Antibody design against a Vibrio thiol:disulfide interchange protein

The target, a thiol:disulfide interchange protein from Vibrio: AQDSMIEFKAPNEKYAITVFTDITCGYCVRLHSQIKEYNDLGITVRYLAYPRQGPQGQVADQMAAIWCSNDPKAAMHDAKVNRKTITADKDIAQCQKTIAQHYMLGHELGISGTPAIFLPNGEMVGGYLPAPQLLQRLQATQ

The starting antibody Fv: VH: EVQLVQSGAEVKKPGASVKVSCKASGYTFTRFSMYWVRQAPGQGLEWIGEIITFNGLTNFNEKFKSRATLTVDTSTSTAYLELSSLRSEDTAVYYCARDDQFDYWGQGTLVTVSS VL: DIQMTQSPSSLSASVGDRVTITCKASQNDNLFVAWFQQKPGKAPKGLIYSNSILESGVPSRFSGSGSGTDFTLTISSLQPEDFATYYCQQDFSLPWTFGQGTKVEIK

Predicted starting complex, target first:
Amino acid sequence: AQDSMIEFKAPNEKYAITVFTDITCGYCVRLHSQIKEYNDLGITVRYLAYPRQGPQGQVADQMAAIWCSNDPKAAMHDAKVNRKTITADKDIAQCQKTIAQHYMLGHELGISGTPAIFLPNGEMVGGYLPAPQLLQRLQATQ
Amino acid sequence: EVQLVQSGAEVKKPGASVKVSCKASGYTFTRFSMYWVRQAPGQGLEWIGEIITFNGLTNFNEKFKSRATLTVDTSTSTAYLELSSLRSEDTAVYYCARDDQFDYWGQGTLVTVSS
Amino acid sequence: DIQMTQSPSSLSASVGDRVTITCKASQNDNLFVAWFQQKPGKAPKGLIYSNSILESGVPSRFSGSGSGTDFTLTISSLQPEDFATYYCQQDFSLPWTFGQGTKVEIK
Repeated sequence: AQDSMIEFKAPNEKYAITVFTDITCGYCVRLHSQIKEYNDLGITVRYLAYPRQGPQGQVADQMAAIWCSNDPKAAMHDAKVNRKTITADKDIAQCQKTIAQHYMLGHELGISGTPAIFLPNGEMVGGYLPAPQLLQRLQATQ
Repeated sequence: EVQLVQSGAEVKKPGASVKVSCKASGYTFTRFSMYWVRQAPGQGLEWIGEIITFNGLTNFNEKFKSRATLTVDTSTSTAYLELSSLRSEDTAVYYCARDDQFDYWGQGTLVTVSS
Repeated sequence: DIQMTQSPSSLSASVGDRVTITCKASQNDNLFVAWFQQKPGKAPKGLIYSNSILESGVPSRFSGSGSGTDFTLTISSLQPEDFATYYCQQDFSLPWTFGQGTKVEIK
């Protein structure tokens, strides 16, 4: 699954988290609007898709377009922060499969909502934490 | 200042439909989602659904999905909730609220369903 | 659906009292809760999000804590303007759900 994530890498990485995200989820948008703050504190953020209404549908298709963009990082930013509808650059059918795979992984891991944040120690937190508070949580686990 | 101003109270008969408006001002309407919540008399709060204002995508509480329609008119910065096939248990105050933390709320619209 | 159950349903307290309200989730998703205050005839007002983070302008006498399925809202020294109904909410899993409310009344 790691090679299908969209990664926002911290320049001086201390921690990496994995976030199951839905582009229509308000807290997922808030998390992403603060991506620089996470990165500046040494936190790398990796996204997996979790369209909350299921692995197929309008939101899932918009997320597939992001994954099938020539620049998925820019497309993710545009969709969440710049409020743009994303047009796929590649055959969307492959990315529809990727979105469904990410959704099924999330379901297998027992998550029921977004953002679902997985810490390096495997702990899941079900919701948004601002970067300073997430850093405190990460430091407390090691 | 951010304001959400809702349409006035409605009295409806069972089986009818109601459309509640929520006019936003004081911010860029398309930058924030609009949520709809209701509160029956003497009861708690119940989430109905949300609409992404710039593109019209919606997420619903399944309880309402077959009867609720959420729309927006970006030219007037107005969100709408339409609820069809009304029943007496739909009597409630209906609220619109802005964005991911419910940080601004409309004043509420009382919808009374009675025969 | 995740049910959110508050206790107590109501309580009576005096100005200056420490008040604690609890909220229990029906399943352990390690989720965060938000807390809202509602006065009669008014829309709810957000107090706390992500279990413990105060909304802008909320007095420091309000605090939140919790993990797993058990969450609390604490008012360290109750003020006259704090007599209201309080709701917890999970905004993680659709549908978003609220607790049934806790009415805080003057003793």

HC and LC mark the antibody's heavy and light chains, each numbered sequentially; unprefixed residues belong to the target. The HC initially faces Thr24, the helical residues Tyr27 and Arg30, and loops bearing Arg52, Gln53, Arg83 and Lys84. The LC lies mainly along Ser112–Ala116 and Met124–Gln133, glycine-rich stretches with accessible backbone. Nothing here has been made or tested: structures and binding effects alike are predictions.

1. Which direction does predicted binding move with HC p.Ile52Tyr/p.Thr58Ser and LC p.Phe92Met? HC Ile52 rests on Thr24, HC Thr58 bonds through its backbone to Gln53, and LC Phe92 covers Ser112–Thr114, Ala116 and Gly126, with a backbone hydrogen bond to Thr114. Sharply downward. No reliable pose emerges. Tyrosine may crowd Thr24, or flexible methionine may replace a flat ring poorly. The start remains the running best.

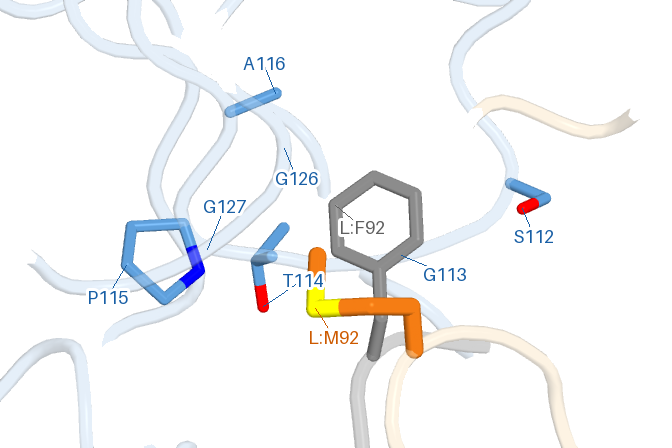
LC p.Phe92Met beside Ser112–Ala116, Gly126 and Gly127, with the old side chain gray, the new one orange and target residues blue. In every panel, a dashed line is a polar contact in that particular model; the discussion ignores those that don't recur across predictions.

2. How do HC p.Ile52Val and LC p.Asn30His/p.Ile53Asn look for binding? HC Ile52 touches Thr24, LC Asn30 hydrogen-bonds to the Met124 and Gly126 backbones, and LC Ile53 leans on Pro130 and Gln133. Promising: predicted binding improves. HC Val52 still reaches Thr24, LC His30 packs against Met124 while keeping the Gly126 bond, and LC Asn53 hydrogen-bonds to Gln133. An amide may suit that polar neighbor better than a hydrocarbon, though the credit is shared. All three mutations enter the running best.

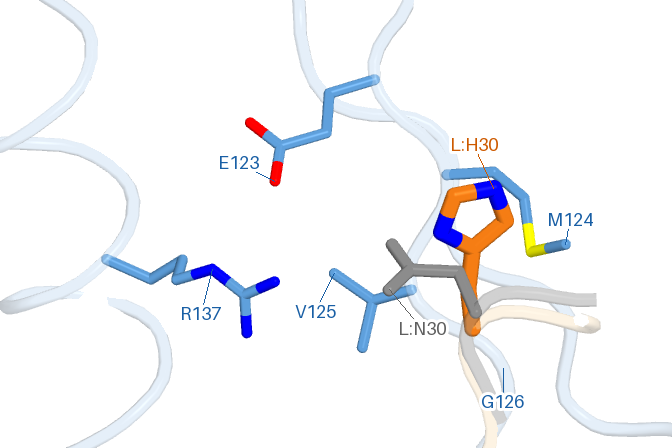
LC p.Asn30His near Glu123–Gly126 and Arg137.

3. Briefly, what about LC p.Phe32Asn/p.Asp91Gln, where LC Phe32 spans Val125–Leu129 and LC Asp91 packs against and hydrogen-bonds to Tyr27? Essentially no predicted effect. LC Asn32 touches Gly127 and bonds to the Tyr128 backbone, LC Gln91 preserves the Tyr27 interactions, and LC Tyr49 slips off Tyr128. The new bond may offset the lost packing. Neither mutation is kept.

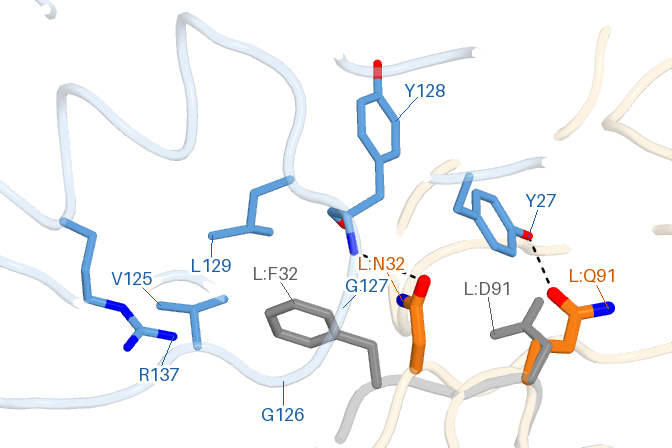
LC p.Phe32Asn/p.Asp91Gln with Tyr27 and Val125–Leu129.

4. Which way do HC p.Asp100Pro/p.Gln101Gly and LC p.Phe92Trp take computed binding? HC Asp100 forms a salt bridge with Arg30, HC Gln101 packs on Tyr27 and Arg30 and hydrogen-bonds to the latter, and LC Phe92 sits against Thr114 and its neighbors. Downward. HC Pro100 settles on Gly26 and Tyr27, but HC Gly101 only grazes Tyr27. LC Trp92 reaches Ile111 and Met124 and bonds to Ser112, losing the Thr114 backbone bond. That loss, or the release of Arg30, may explain the decline. The running best stands.

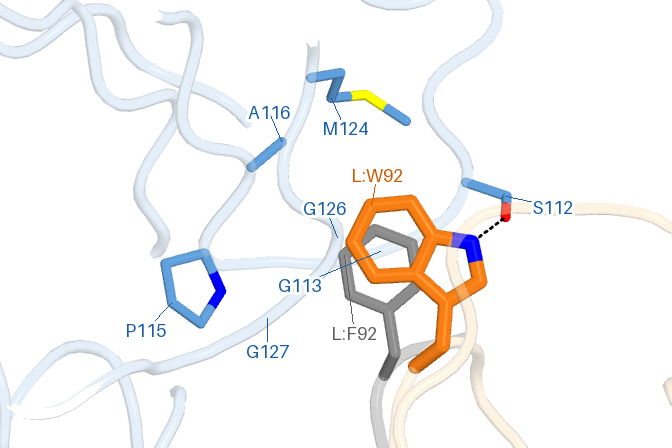
LC p.Phe92Trp among Ser112, Gly113, Pro115, Ala116, Met124 and Gly126.

5. What is the outlook for HC p.Asn55Leu and LC p.Trp96Tyr, whose original residues only brush Thr85 and Arg52, respectively? Good, with predicted binding improving. LC Tyr96 hydrogen-bonds to Arg52, plausibly because its hydroxyl offers an acceptor that tryptophan lacks. HC Leu55 stays peripheral, but nearby HC Leu57 shifts from Thr24 toward Gln53 and Val59, so either mutation could contribute. Both are carried forward.

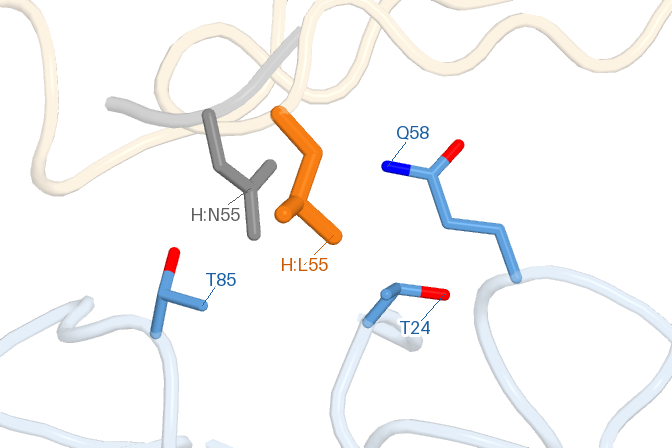
HC p.Asn55Leu near Thr24, Gln58 and Thr85.

6. In short, what do HC p.Arg31Lys/p.Phe54Trp do, given that HC Arg31 lies against Asn82 and Arg83, and HC Phe54 against Arg83 and Lys84? Little to predicted binding. HC Lys31 packs on Arg83 and bonds to it through the backbone; HC Trp54 trades Lys84 for Ile23. Charge and aromatic character are preserved, which probably makes this an even exchange. The running best is unchanged.

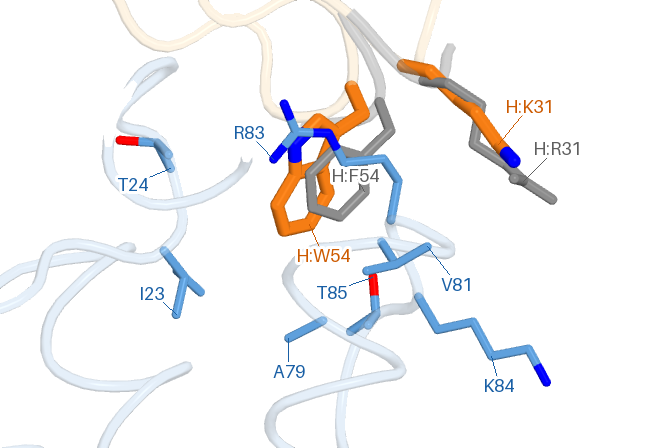
HC p.Arg31Lys/p.Phe54Trp around Ile23, Val81, Arg83 and Lys84.

7. Where does predicted binding go with LC p.Tyr49Thr/p.Phe92Gln/p.Tyr96Phe? The framework residue LC Tyr49 skims Tyr27, Arg30, Tyr128 and Pro130; LC Phe92 covers Gly113, Thr114, Ala116, Gly126 and Gly127; LC Tyr96 bonds to Arg52. Steeply down. All three replacements make only glancing contact. LC Phe96 has no hydroxyl for Arg52, and the backbone bonds to Thr114 and Gly126 disappear. Several supports seem to fail together, and the design is dropped.

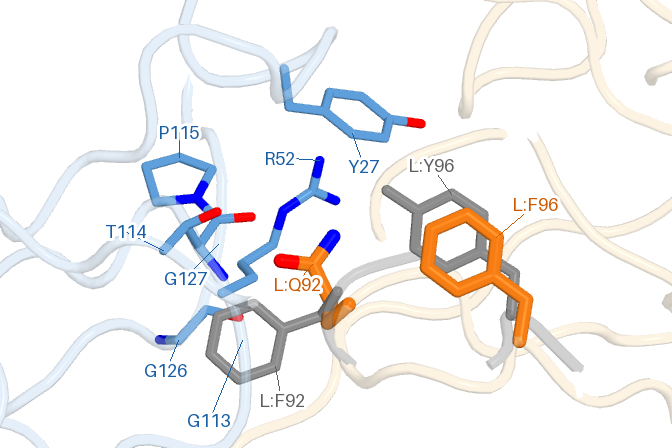
LC p.Phe92Gln/p.Tyr96Phe with Arg52, Gly113–Pro115, Gly126 and Gly127.

8. How do HC p.Thr30Tyr and LC p.Leu31Asn/p.Tyr49His look? The original residues lightly touch Arg83, Gly126 and the area around Tyr128, respectively. Very poor; predicted binding deteriorates greatly. HC Tyr30 and LC Asn31 gain packing on Arg83 and Gly126, while LC His49 stays marginal. However, LC Asp29 loses its Ser112 bond, and the LC His30 backbone switches from Gly126 to Gly127. A displaced LC loop may cost more than the new packing returns. Nothing is kept.

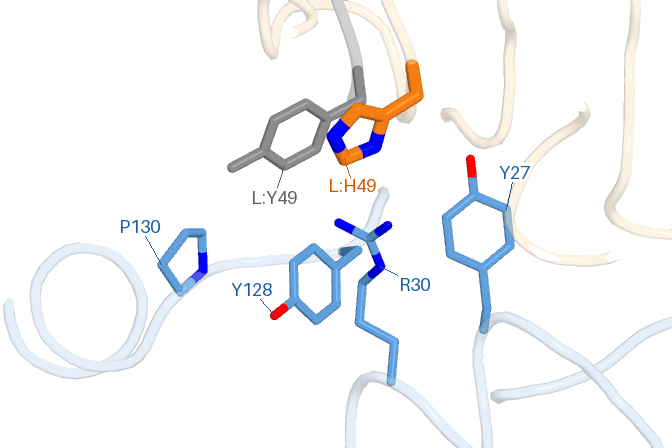
LC p.Tyr49His near Tyr27, Arg30, Tyr128 and Pro130.

9. And HC p.Phe54Trp with LC p.Asp29Ala/p.His30Tyr? HC Phe54 rests on Arg83 and Lys84, LC Asp29 hydrogen-bonds to Ser112, and LC His30 engages Met124 and Gly126. They severely impair predicted binding, leaving no trustworthy pose. Since design 6 tolerates HC Trp54, suspicion falls on the LC pair: alanine cannot make the side-chain bond to Ser112, and tyrosine may be too bulky. The running best holds.

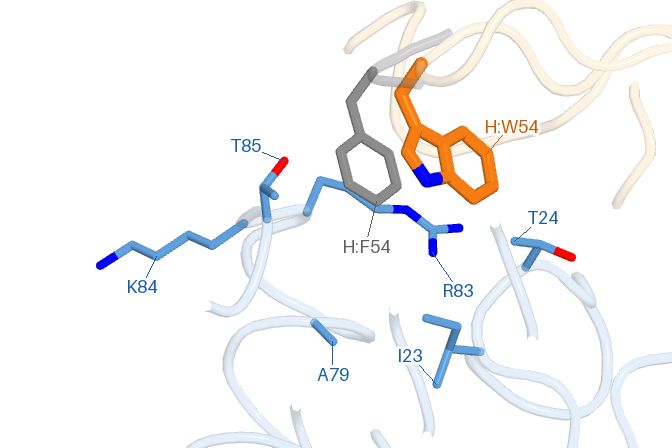
HC p.Phe54Trp near Ile23, Thr24, Ala79 and Arg83–Thr85.

10. In which direction do LC p.Asn53Gln/p.Leu94Lys push computed binding, when LC Asn53 bonds to Gln133 and LC Leu94 packs against Arg52? Far downward. The complex cannot be modelled with confidence. Lysine would put positive charge beside Arg52, a likely source of repulsion, although the longer glutamine could also misplace its amide. Both are discarded.

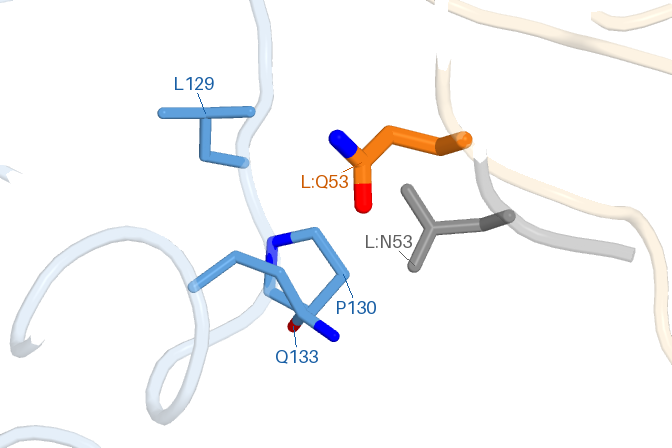
LC p.Asn53Gln beside Leu129, Pro130 and Gln133.

11. How promising are LC p.Asp29Ile/p.Phe92Trp/p.Leu94Val? They replace the hydrogen-bond partner of Ser112, the ring over Gly113 and Thr114, and the leucine against Arg52. Not at all: predicted binding falls heavily. LC Ile29 and LC Val94 find no lasting contact, LC Trp92 moves toward Ile111–Gly113, and HC Glu50 loses its salt bridge with Arg52. As in design 4, the larger ring gives up the Thr114 bond, suggesting a poor fit. The running best stays.

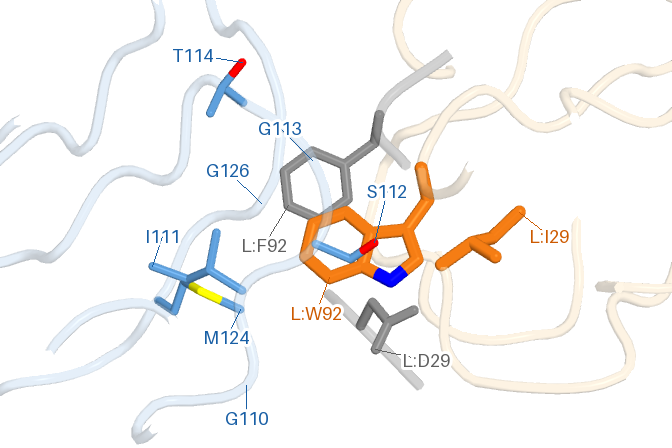
LC p.Asp29Ile/p.Phe92Trp along Gly110–Thr114, Met124 and Gly126.

12. What, briefly, comes of HC p.Thr58Val and LC p.Asp91Asn, where HC Thr58 bonds through its backbone to Gln53 and LC Asp91 packs on Tyr27? No appreciable predicted change. Both interactions survive these similarly shaped replacements, suggesting that neither the hydroxyl nor the charge is needed. The mutations are not adopted.

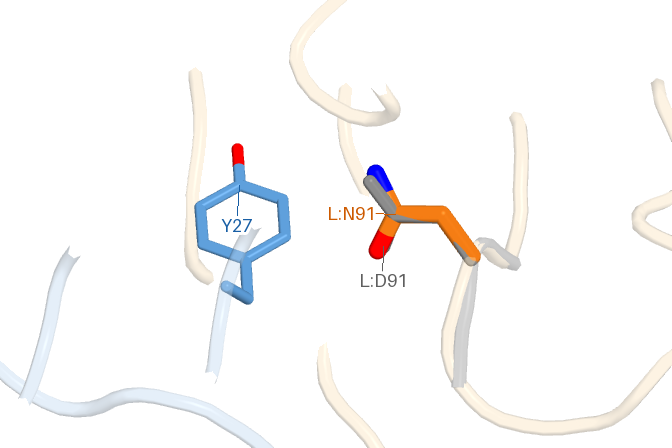
LC p.Asp91Asn against Tyr27.

13. Which way does predicted binding move with HC p.Glu50Lys and LC p.Ser50Gly/p.Phe92Leu? HC Glu50 pairs with Arg52, LC Ser50 bonds to the Tyr128 backbone, and LC Phe92 lies across Gly113 and Gly126. Strongly downward, with no dependable pose. Reversing the charge facing Arg52 is an obvious suspect, but a hydroxyl and an aromatic ring vanish too. The design is set aside.

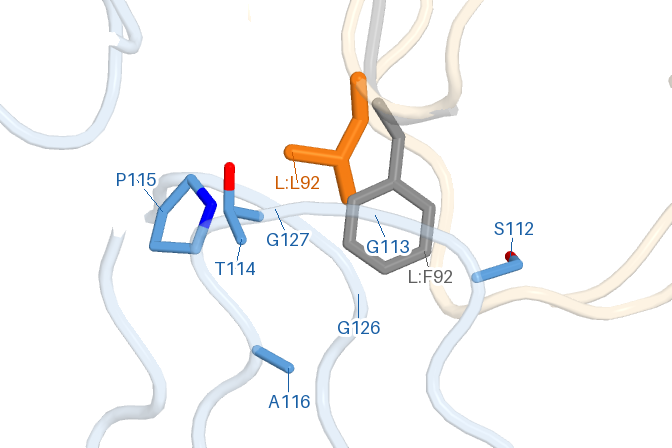
LC p.Phe92Leu, overlaid on the earlier design's pose, near Ser112–Ala116, Gly126 and Gly127.

14. How do HC p.Phe54Tyr/p.Leu57Val/p.Asp100Pro look? HC Phe54 contacts Arg83 and Lys84, HC Leu57 touches Gln53, Gln58 and Val59, and HC Asp100 by now scarcely reaches Arg30. Favorable: predicted binding improves. HC Tyr54 keeps its partners, HC Val57 retains Gln58 and Val59, and HC Pro100 packs against Gly26 and Tyr27. Proline may stiffen the loop while covering the helix. It also appears in the weaker design 4, but here HC Gln101 and LC Phe92 remain intact. All three are kept, their separate contributions unresolved.

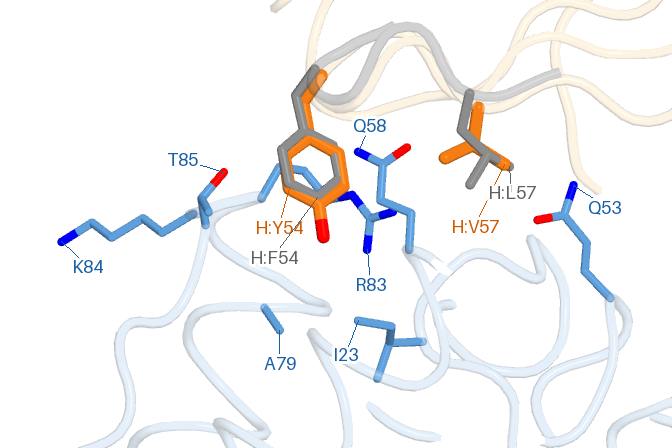
HC p.Phe54Tyr/p.Leu57Val near Gln53, Gln58, Arg83 and Lys84.

The best design overall combines the mutations of designs 2, 5 and 14, has a confidently modelled interface, and is predicted to bind far better than the start: VH: EVQLVQSGAEVKKPGASVKVSCKASGYTFTRFSMYWVRQAPGQGLEWIGEIVTYLGVTNFNEKFKSRATLTVDTSTSTAYLELSSLRSEDTAVYYCARDPQFDYWGQGTLVTVSS VL: DIQMTQSPSSLSASVGDRVTITCKASQNDHLFVAWFQQKPGKAPKGLIYSNSNLESGVPSRFSGSGSGTDFTLTISSLQPEDFATYYCQQDFSLPYTFGQGTKVEIK

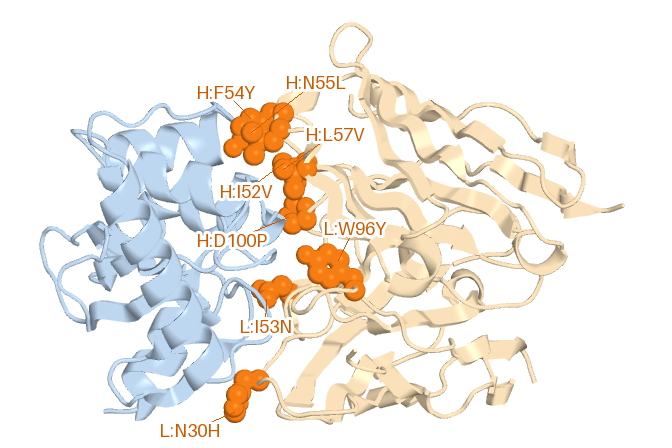
The final complex, with the target pale blue, the binder pale orange and side chains that differ from the start as orange spheres.

What does this target want? The predictions favor phenylalanine at LC 92 over the glycine-rich surface: every design replacing it fares worse, though always alongside other mutations. Around Arg52 they favor acidic HC Glu50, hydrophobic LC Leu94 and the hydroxyl of LC Tyr96. Polar partners suit the rest of the LC contact, with LC Asp29 at Ser112, LC His30 along Met124 and Gly126, LC Ser50 at Tyr128 and LC Asn53 at Gln133.

On the HC side, they favor compact hydrophobic residues at 52 and 57, an aromatic at 54 against Arg83, and HC Pro100 with HC Gln101 against the Tyr27 helix. HC 31, HC 58, LC 32 and LC 91 appear more forgiving. The changes to avoid, by these predictions, are positive charge near Arg52, loss of the hydrogen-bond partners of Ser112 and Arg30, and anything that disturbs the backbone bonds to Thr114 and Gly126.